# Substitutions in a minibinder against peptide deformylase

The starting design is an 86-residue minibinder that lays one of its strands alongside a strand of its target, peptide deformylase.

Target sequence: MAHEIRTFGDPVLKSRATPVKEFDDSLQKLAEEMLKIMRENDGVGLAANQIGRLKRILVAAYEEENGETVEFAVVNPKIEERSEETDKLEEGCLSLPGTRVDVERPTAVTITGQNPSGEPLRVEAEGLLARIFQHEIDHLDGVLILDRTDRESRKQAMREMRERNLARG

Starting binder sequence: MELKYLGDDTYEAVDEDGNRYTAVRLPAARLLVNIIEADGSPGPEVLINYRHNTFIVNDPGDSRAQFRELIRRLKELARLVKEALQ

The predicted pose of the binder on its target:
Amino acid sequence: MAHEIRTFGDPVLKSRATPVKEFDDSLQKLAEEMLKIMRENDGVGLAANQIGRLKRILVAAYEEENGETVEFAVVNPKIEERSEETDKLEEGCLSLPGTRVDVERPTAVTITGQNPSGEPLRVEAEGLLARIFQHEIDHLDGVLILDRTDRESRKQAMREMRERNLARG
Amino acid sequence: MELKYLGDDTYEAVDEDGNRYTAVRLPAARLLVNIIEADGSPGPEVLINYRHNTFIVNDPGDSRAQFRELIRRLKELARLVKEALQ
Repeated sequence: MAHEIRTFGDPVLKSRATPVKEFDDSLQKLAEEMLKIMRENDGVGLAANQIGRLKRILVAAYEEENGETVEFAVVNPKIEERSEETDKLEEGCLSLPGTRVDVERPTAVTITGQNPSGEPLRVEAEGLLARIFQHEIDHLDGVLILDRTDRESRKQAMREMRERNLARG
Repeated sequence: MELKYLGDDTYEAVDEDGNRYTAVRLPAARLLVNIIEADGSPGPEVLINYRHNTFIVNDPGDSRAQFRELIRRLKELARLVKEALQ
């Protein structure tokens, strides 16, 4: 396998990804690889930091009626606007297996960026997709859901991860 | 705006300013929308997910005010299509 999902403790997860300047075949291959890894791990989002690649690209998916899945990629994503309204919902992360914490986020965002071919995009998103975009953009900035939840939830999550690691050996 | 069904999962609407929307319903609660502006020029292509209220606008231009107005009109279009599907 070319890349595996990096898990908590790996310094790459706390690193800031750099903007993509060239929209070439290697970027297309990276996007395809990220989508494949996300699918194999039943994820709804993935940032390149999570596979050790420090480029500003995220992928996302959502599942609709009849089990159909819609996937897409955003390159150089930037949150242009955030709603004043927020909600607090439970989030998990492929880089924090078995861990879920409550995270408060704006309920809607406007995002700019490009598709992998370099064509400009602007996205208006609400609800689940807004939350996914914000989660993955956080990863590109080296921010984890542990950094977005309260102190007690962080401490409990850290303890649970340590216990799971000890049980594995 | 008033929605017209054209068959083959395709809808048309014209707004109060004369912009024409052609929306093709796709799987997974999506609409692929092509816009012809009132002056006959092509508008942006939009992919709408009407279950999650997500609007992906290709080549959106730079005006935030125009983008907000576009989103308002696309929300009305999506609402009308959702009603037609019930």

All structures and binding outcomes here come from computation, and none has been measured.

Binder residues Phe55, Val57 and Asp59 make backbone hydrogen bonds with target residues Glu124, Arg122 and Pro120. On one flank, the binder's helix forms salt bridges from Arg64, Arg68 and Lys75 to target glutamates. On the other, binder Ala28, Arg30, Asn49 and His52 meet the target around Tyr62, Glu64 and Val70.

Each variant is built on and compared with the template, meaning the best design so far.

## Gln66Glu

Would dropping Gln66Glu from the panel mean missing a better binder?

Prediction: No, it binds about the same.

Position 66 lies in the binder's helix, where neither glutamine nor glutamate keeps any contact with the target. The salt bridge from binder Lys75 to target Glu126 disappears without evident cost. The template is unchanged.

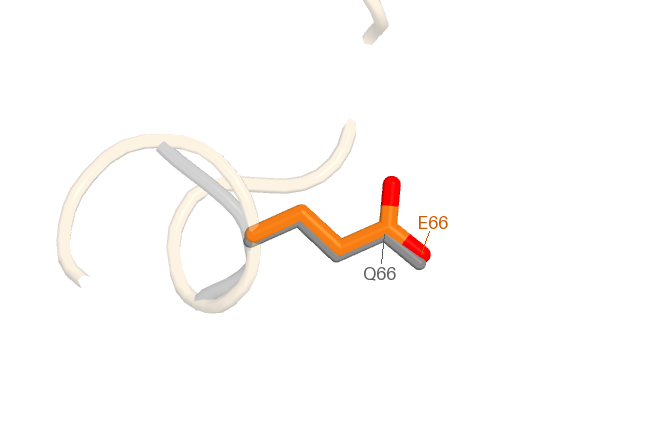
Gln66Glu is shown with the old side chain in gray and the new in orange, with no target residue (blue in other close-ups) near enough to draw. Here and below, any dashes link polar atoms that lie close in one sampled model; some don't hold up in repeat predictions, and the text doesn't count them.

## Asn58Val

Which tag fits the Asn58Val variant: better, worse or tie?

Prediction: Worse, by a wide margin.

Asn58, on the binder's pairing strand, only grazes target Pro120 and Leu121. With valine, the binder can no longer be placed reliably on the target. Such light contacts do not explain so large an effect. Asparagine stays.

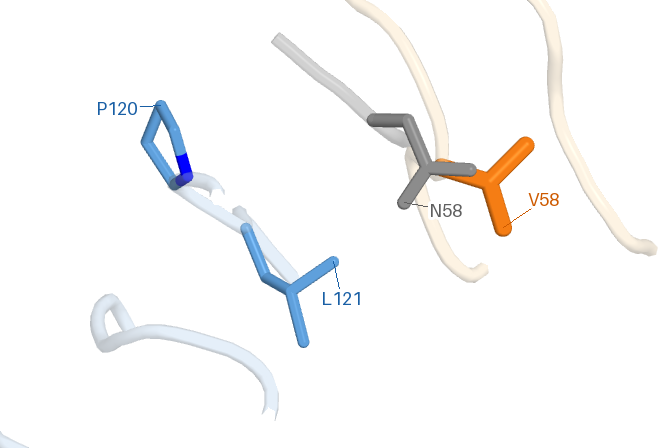
Asn58Val is overlaid on the template's pose, beside target Pro120 and Leu121.

## Arg51Asn

If you try Arg51Asn in the binder, what do you anticipate for binding?

Prediction: An improvement.

In this binder loop, arginine hydrogen-bonds to the backbone of target Glu63, whereas asparagine bonds to Glu64. A short amide has less flexibility to lose on binding, which may outweigh giving up a positive charge near acidic residues. Arg51Asn enters the template.

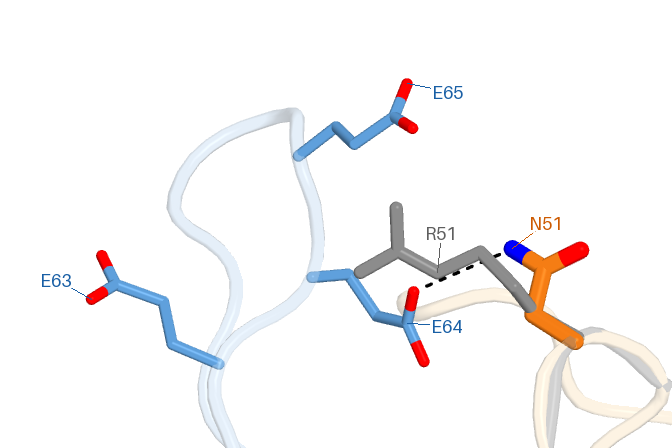
Arg51Asn is shown with target Glu63, Glu64 and Glu65.

## Ala65Glu

Is Ala65Glu good or bad for binding?

Prediction: Neither good nor bad.

This position in the binder's helix makes no lasting target contact before or after the substitution, so the added charge probably just meets solvent. The template keeps alanine.

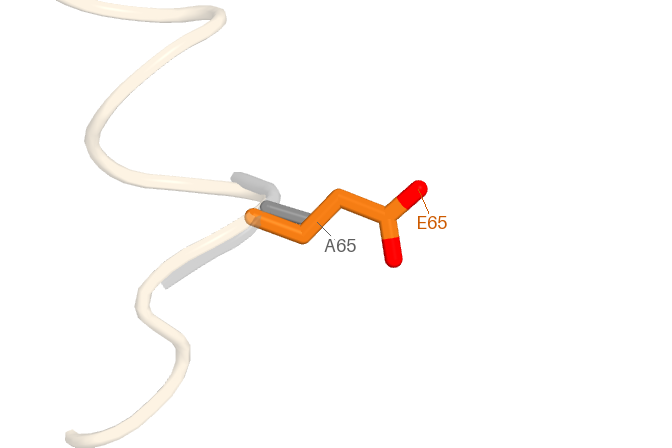
Ala65Glu is shown with no target residue close enough to draw.

## Phe55Met

Is the Phe55Met variant an improvement over the template?

Prediction: No, it is a long step backward.

Phe55, in the binder's pairing strand, both bonds to the backbone of target Glu124 and rests against that residue. Methionine preserves the hydrogen bonding but loses the packing, and binder Arg64 stops packing against target Glu80. A flexible chain seems a poor stand-in for the broad, rigid ring, which stays.

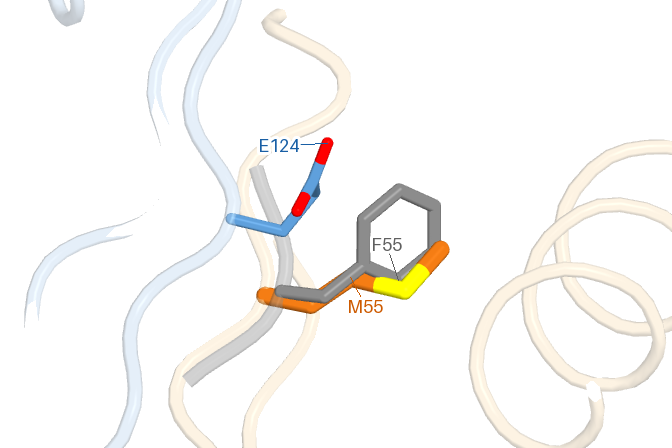
Phe55Met is shown beside target Glu124.

## Ala28Phe

True or false: with Ala28Phe, the binder no longer binds as well as the template?

Prediction: True, it binds less well.

In the template, this loop alanine touches target Glu64 and hydrogen-bonds through its backbone to Glu68. Phenylalanine touches Glu64, Glu68 and Val70 but loses that bond. Binder Asn51 also loses its bond to Glu64, while binder Arg30 and His52 come away from target Val70 and Leu129. The ring appears to make room for itself at its neighbors' expense, and it is not kept.

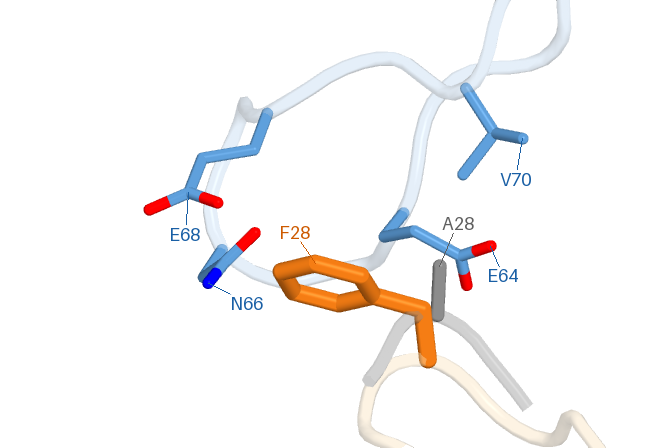
Ala28Phe is shown among target Glu64, Asn66, Glu68 and Val70.

## Asn49Asp

Would leaving Asn49Asp off the panel cost us a better binder?

Prediction: No, binding declines sharply.

From a binder strand, Asn49 hydrogen-bonds to target Tyr62 and Glu64 and leans on the tyrosine. Aspartate retains the Tyr62 contacts but puts a negative charge close to Glu64, so repulsion likely replaces a hydrogen bond. Elsewhere, binder His52 gains contact with target Leu128, and binder Arg64 loses its packing against target Glu80. The template stands.

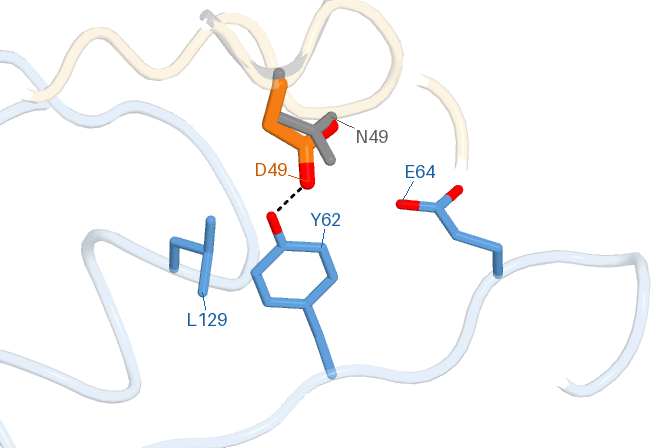
Asn49Asp is shown with target Tyr62, Glu64 and Leu129.

## Arg68Asn

Better, worse or tie: how would you tag Arg68Asn?

Prediction: Worse.

Arg68 reaches from the binder's helix to form a salt bridge with target Glu81. Asparagine, short and neutral, finds no stable partner, and packing is also lost from binder Pro60 to target Leu121 and from binder Arg64 to target Glu80. Arginine's reach and charge probably matter here, and it remains.

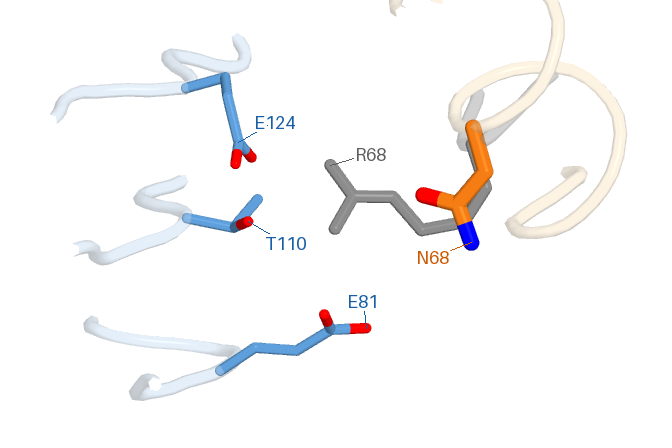
Arg68Asn is shown with target Glu81, Thr110 and Glu124.

## Pro27Phe

What would you expect Pro27Phe to do to binding?

Prediction: A decline.

The binder's loop proline only brushes target Glu68, while phenylalanine settles against it. That added contact does not account for the result, though proline's rigidity may help shape the loop. The template keeps proline.

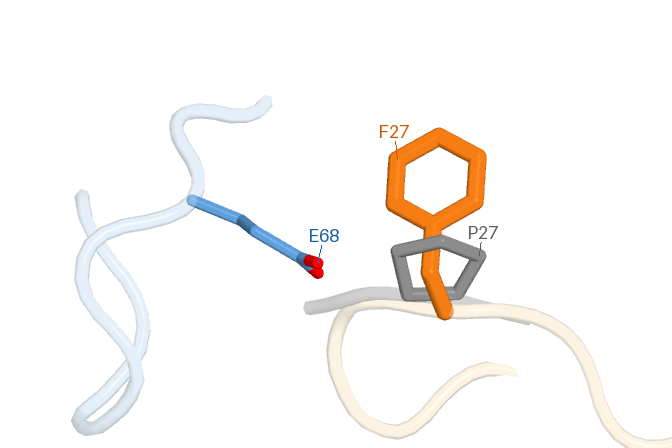
Pro27Phe is shown beside target Glu68.

## Asn58Met

Good or bad for binding: Asn58Met?

Prediction: Good.

Where asparagine skims target Pro120 and Leu121, methionine extends from the pairing strand to lie against Leu121. A long nonpolar side chain plausibly suits this leucine better than either an amide or the shorter valine. Asn58Met joins Arg51Asn in the template.

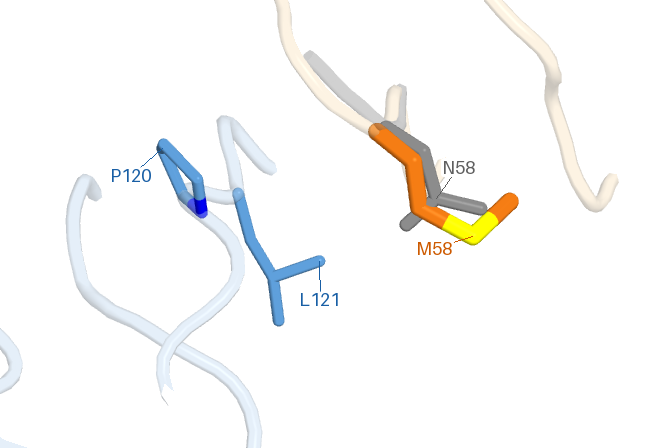
Asn58Met is shown with target Pro120 and Leu121.

## Phe55Lys

Does the Phe55Lys variant improve on the template?

Prediction: No, it is a major step backward.

Phenylalanine provides backbone pairing and packing at target Glu124, but lysine yields no dependable bound arrangement. Although a positive charge looks attractive beside a glutamate, it apparently cannot replace the ring. Phe55 stays.

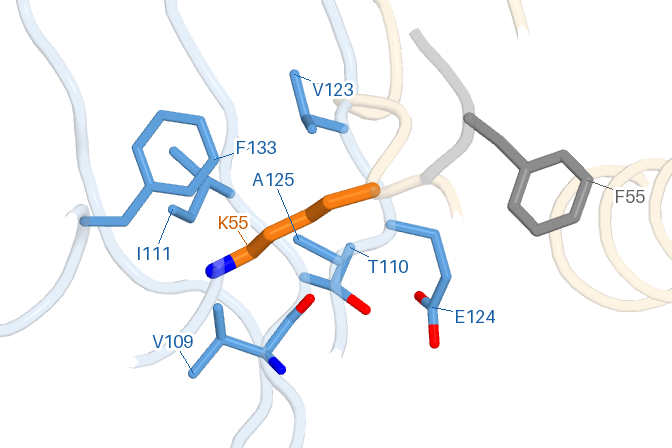
Phe55Lys is overlaid on the template's pose, among target residues including Thr110, Val123, Glu124 and Ala125.

## Asn49Phe

True or false: Asn49Phe binds less well than the template?

Prediction: False, it binds better.

Binder position 49 gives up its hydrogen bonds to target Tyr62 and Glu64, and the new ring nestles against Tyr62, Val70, Phe72 and Leu129. Covering this hydrophobic patch probably more than repays the lost bonds.

Binder Ala28 also gains packing against target Glu68 and Val70, and binder Thr54 bonds to the backbone of target Glu126, while binder Phe67 loses a contact with target Thr110. Asn49Phe is carried forward.

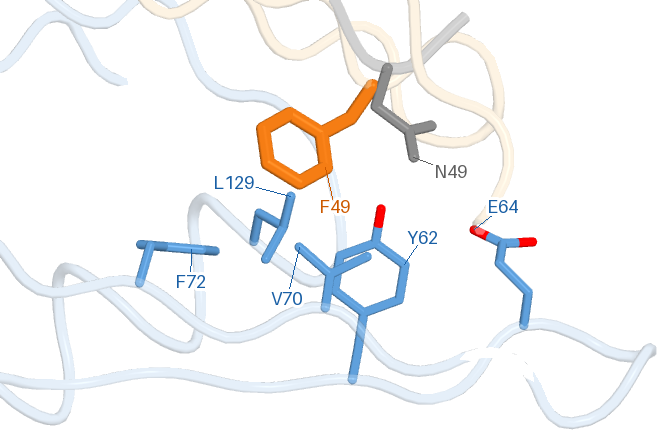
Asn49Phe is shown with target Tyr62, Glu64, Val70, Phe72 and Leu129.

## Met58Ile

If we drop Met58Ile from the panel, do we miss a better binder?

Prediction: No, binding is about the same.

Isoleucine preserves the strand's contact with target Leu121 and adds one with Glu119. It branches near the backbone just as valine does, so branching alone cannot explain the valine result; reach may matter more. Methionine remains in the template.

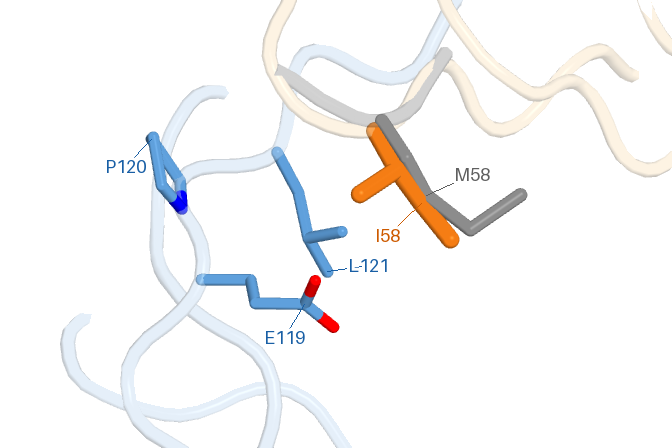
Met58Ile is shown with target Glu119, Pro120 and Leu121.

## Phe55Gly

Would you tag Phe55Gly as better, worse or a tie?

Prediction: Worse, and greatly so.

Glycine removes the ring that rests on target Glu124, and no trustworthy placement of the binder emerges. Besides offering no side chain to pack, glycine may loosen the pairing strand. The template is unchanged.

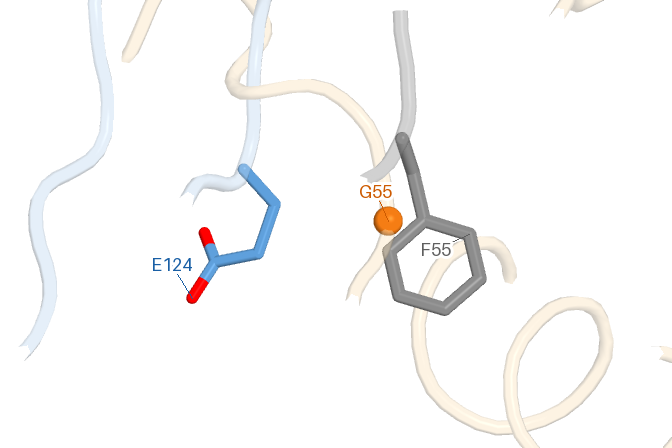
Phe55Gly is overlaid on the template's pose, beside target Glu124.

## Asp59Gln

If you try Asp59Gln, what outcome do you anticipate?

Prediction: Essentially no change.

This binder loop residue bonds to target Pro120 backbone to backbone, and glutamine does the same, which may be why the exchange matters little. Binder Ala28 loses touch with target Val70 at no clear cost. Aspartate stays.

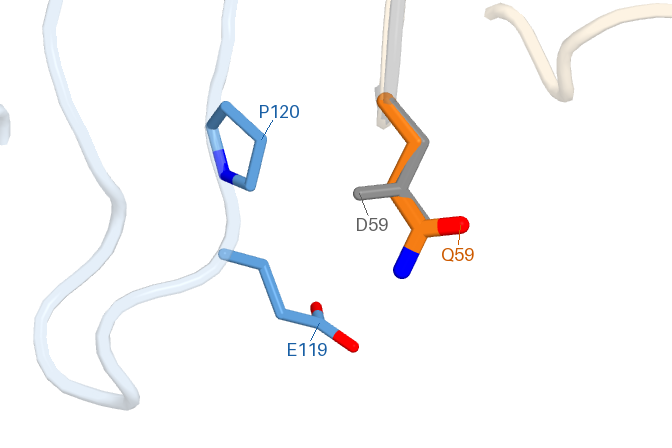
Asp59Gln is shown with target Glu119 and Pro120.

## Asn49Phe + Arg51Asn + Asn58Met

The best design combines Asn49Phe + Arg51Asn + Asn58Met and is predicted to bind far better than the start, with a confidently modelled interface.

Final binder sequence: MELKYLGDDTYEAVDEDGNRYTAVRLPAARLLVNIIEADGSPGPEVLIFYNHNTFIVMDPGDSRAQFRELIRRLKELARLVKEALQ

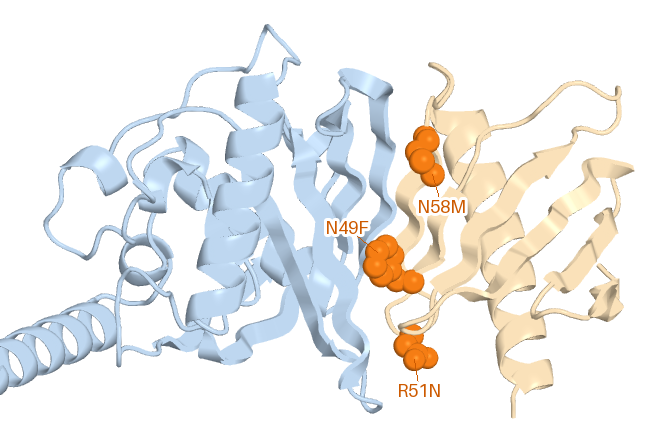
The final complex shows the target in pale blue and the binder in pale orange, with the substituted side chains as orange spheres.

## What does this target want from a binder?

The predictions favor a strand paired with target residues Pro120 to Glu124 and supported by side-chain packing. They prefer phenylalanine at binder position 55, and methionine or isoleucine at 58 against target Leu121. On the flanks, they favor an aromatic ring at binder position 49 for the patch around target Tyr62, a short amide at 51 for target Glu64, and arginine at 68 for target Glu81. Binder positions 59, 65 and 66 tolerate the substitutions tried, without gain.

In the binder, the predictions argue against methionine, lysine or glycine at 55, valine at 58, a negative charge at 49 and asparagine at 68. They also favor keeping Pro27 and Ala28, where a bulky ring adds local contact yet weakens predicted binding.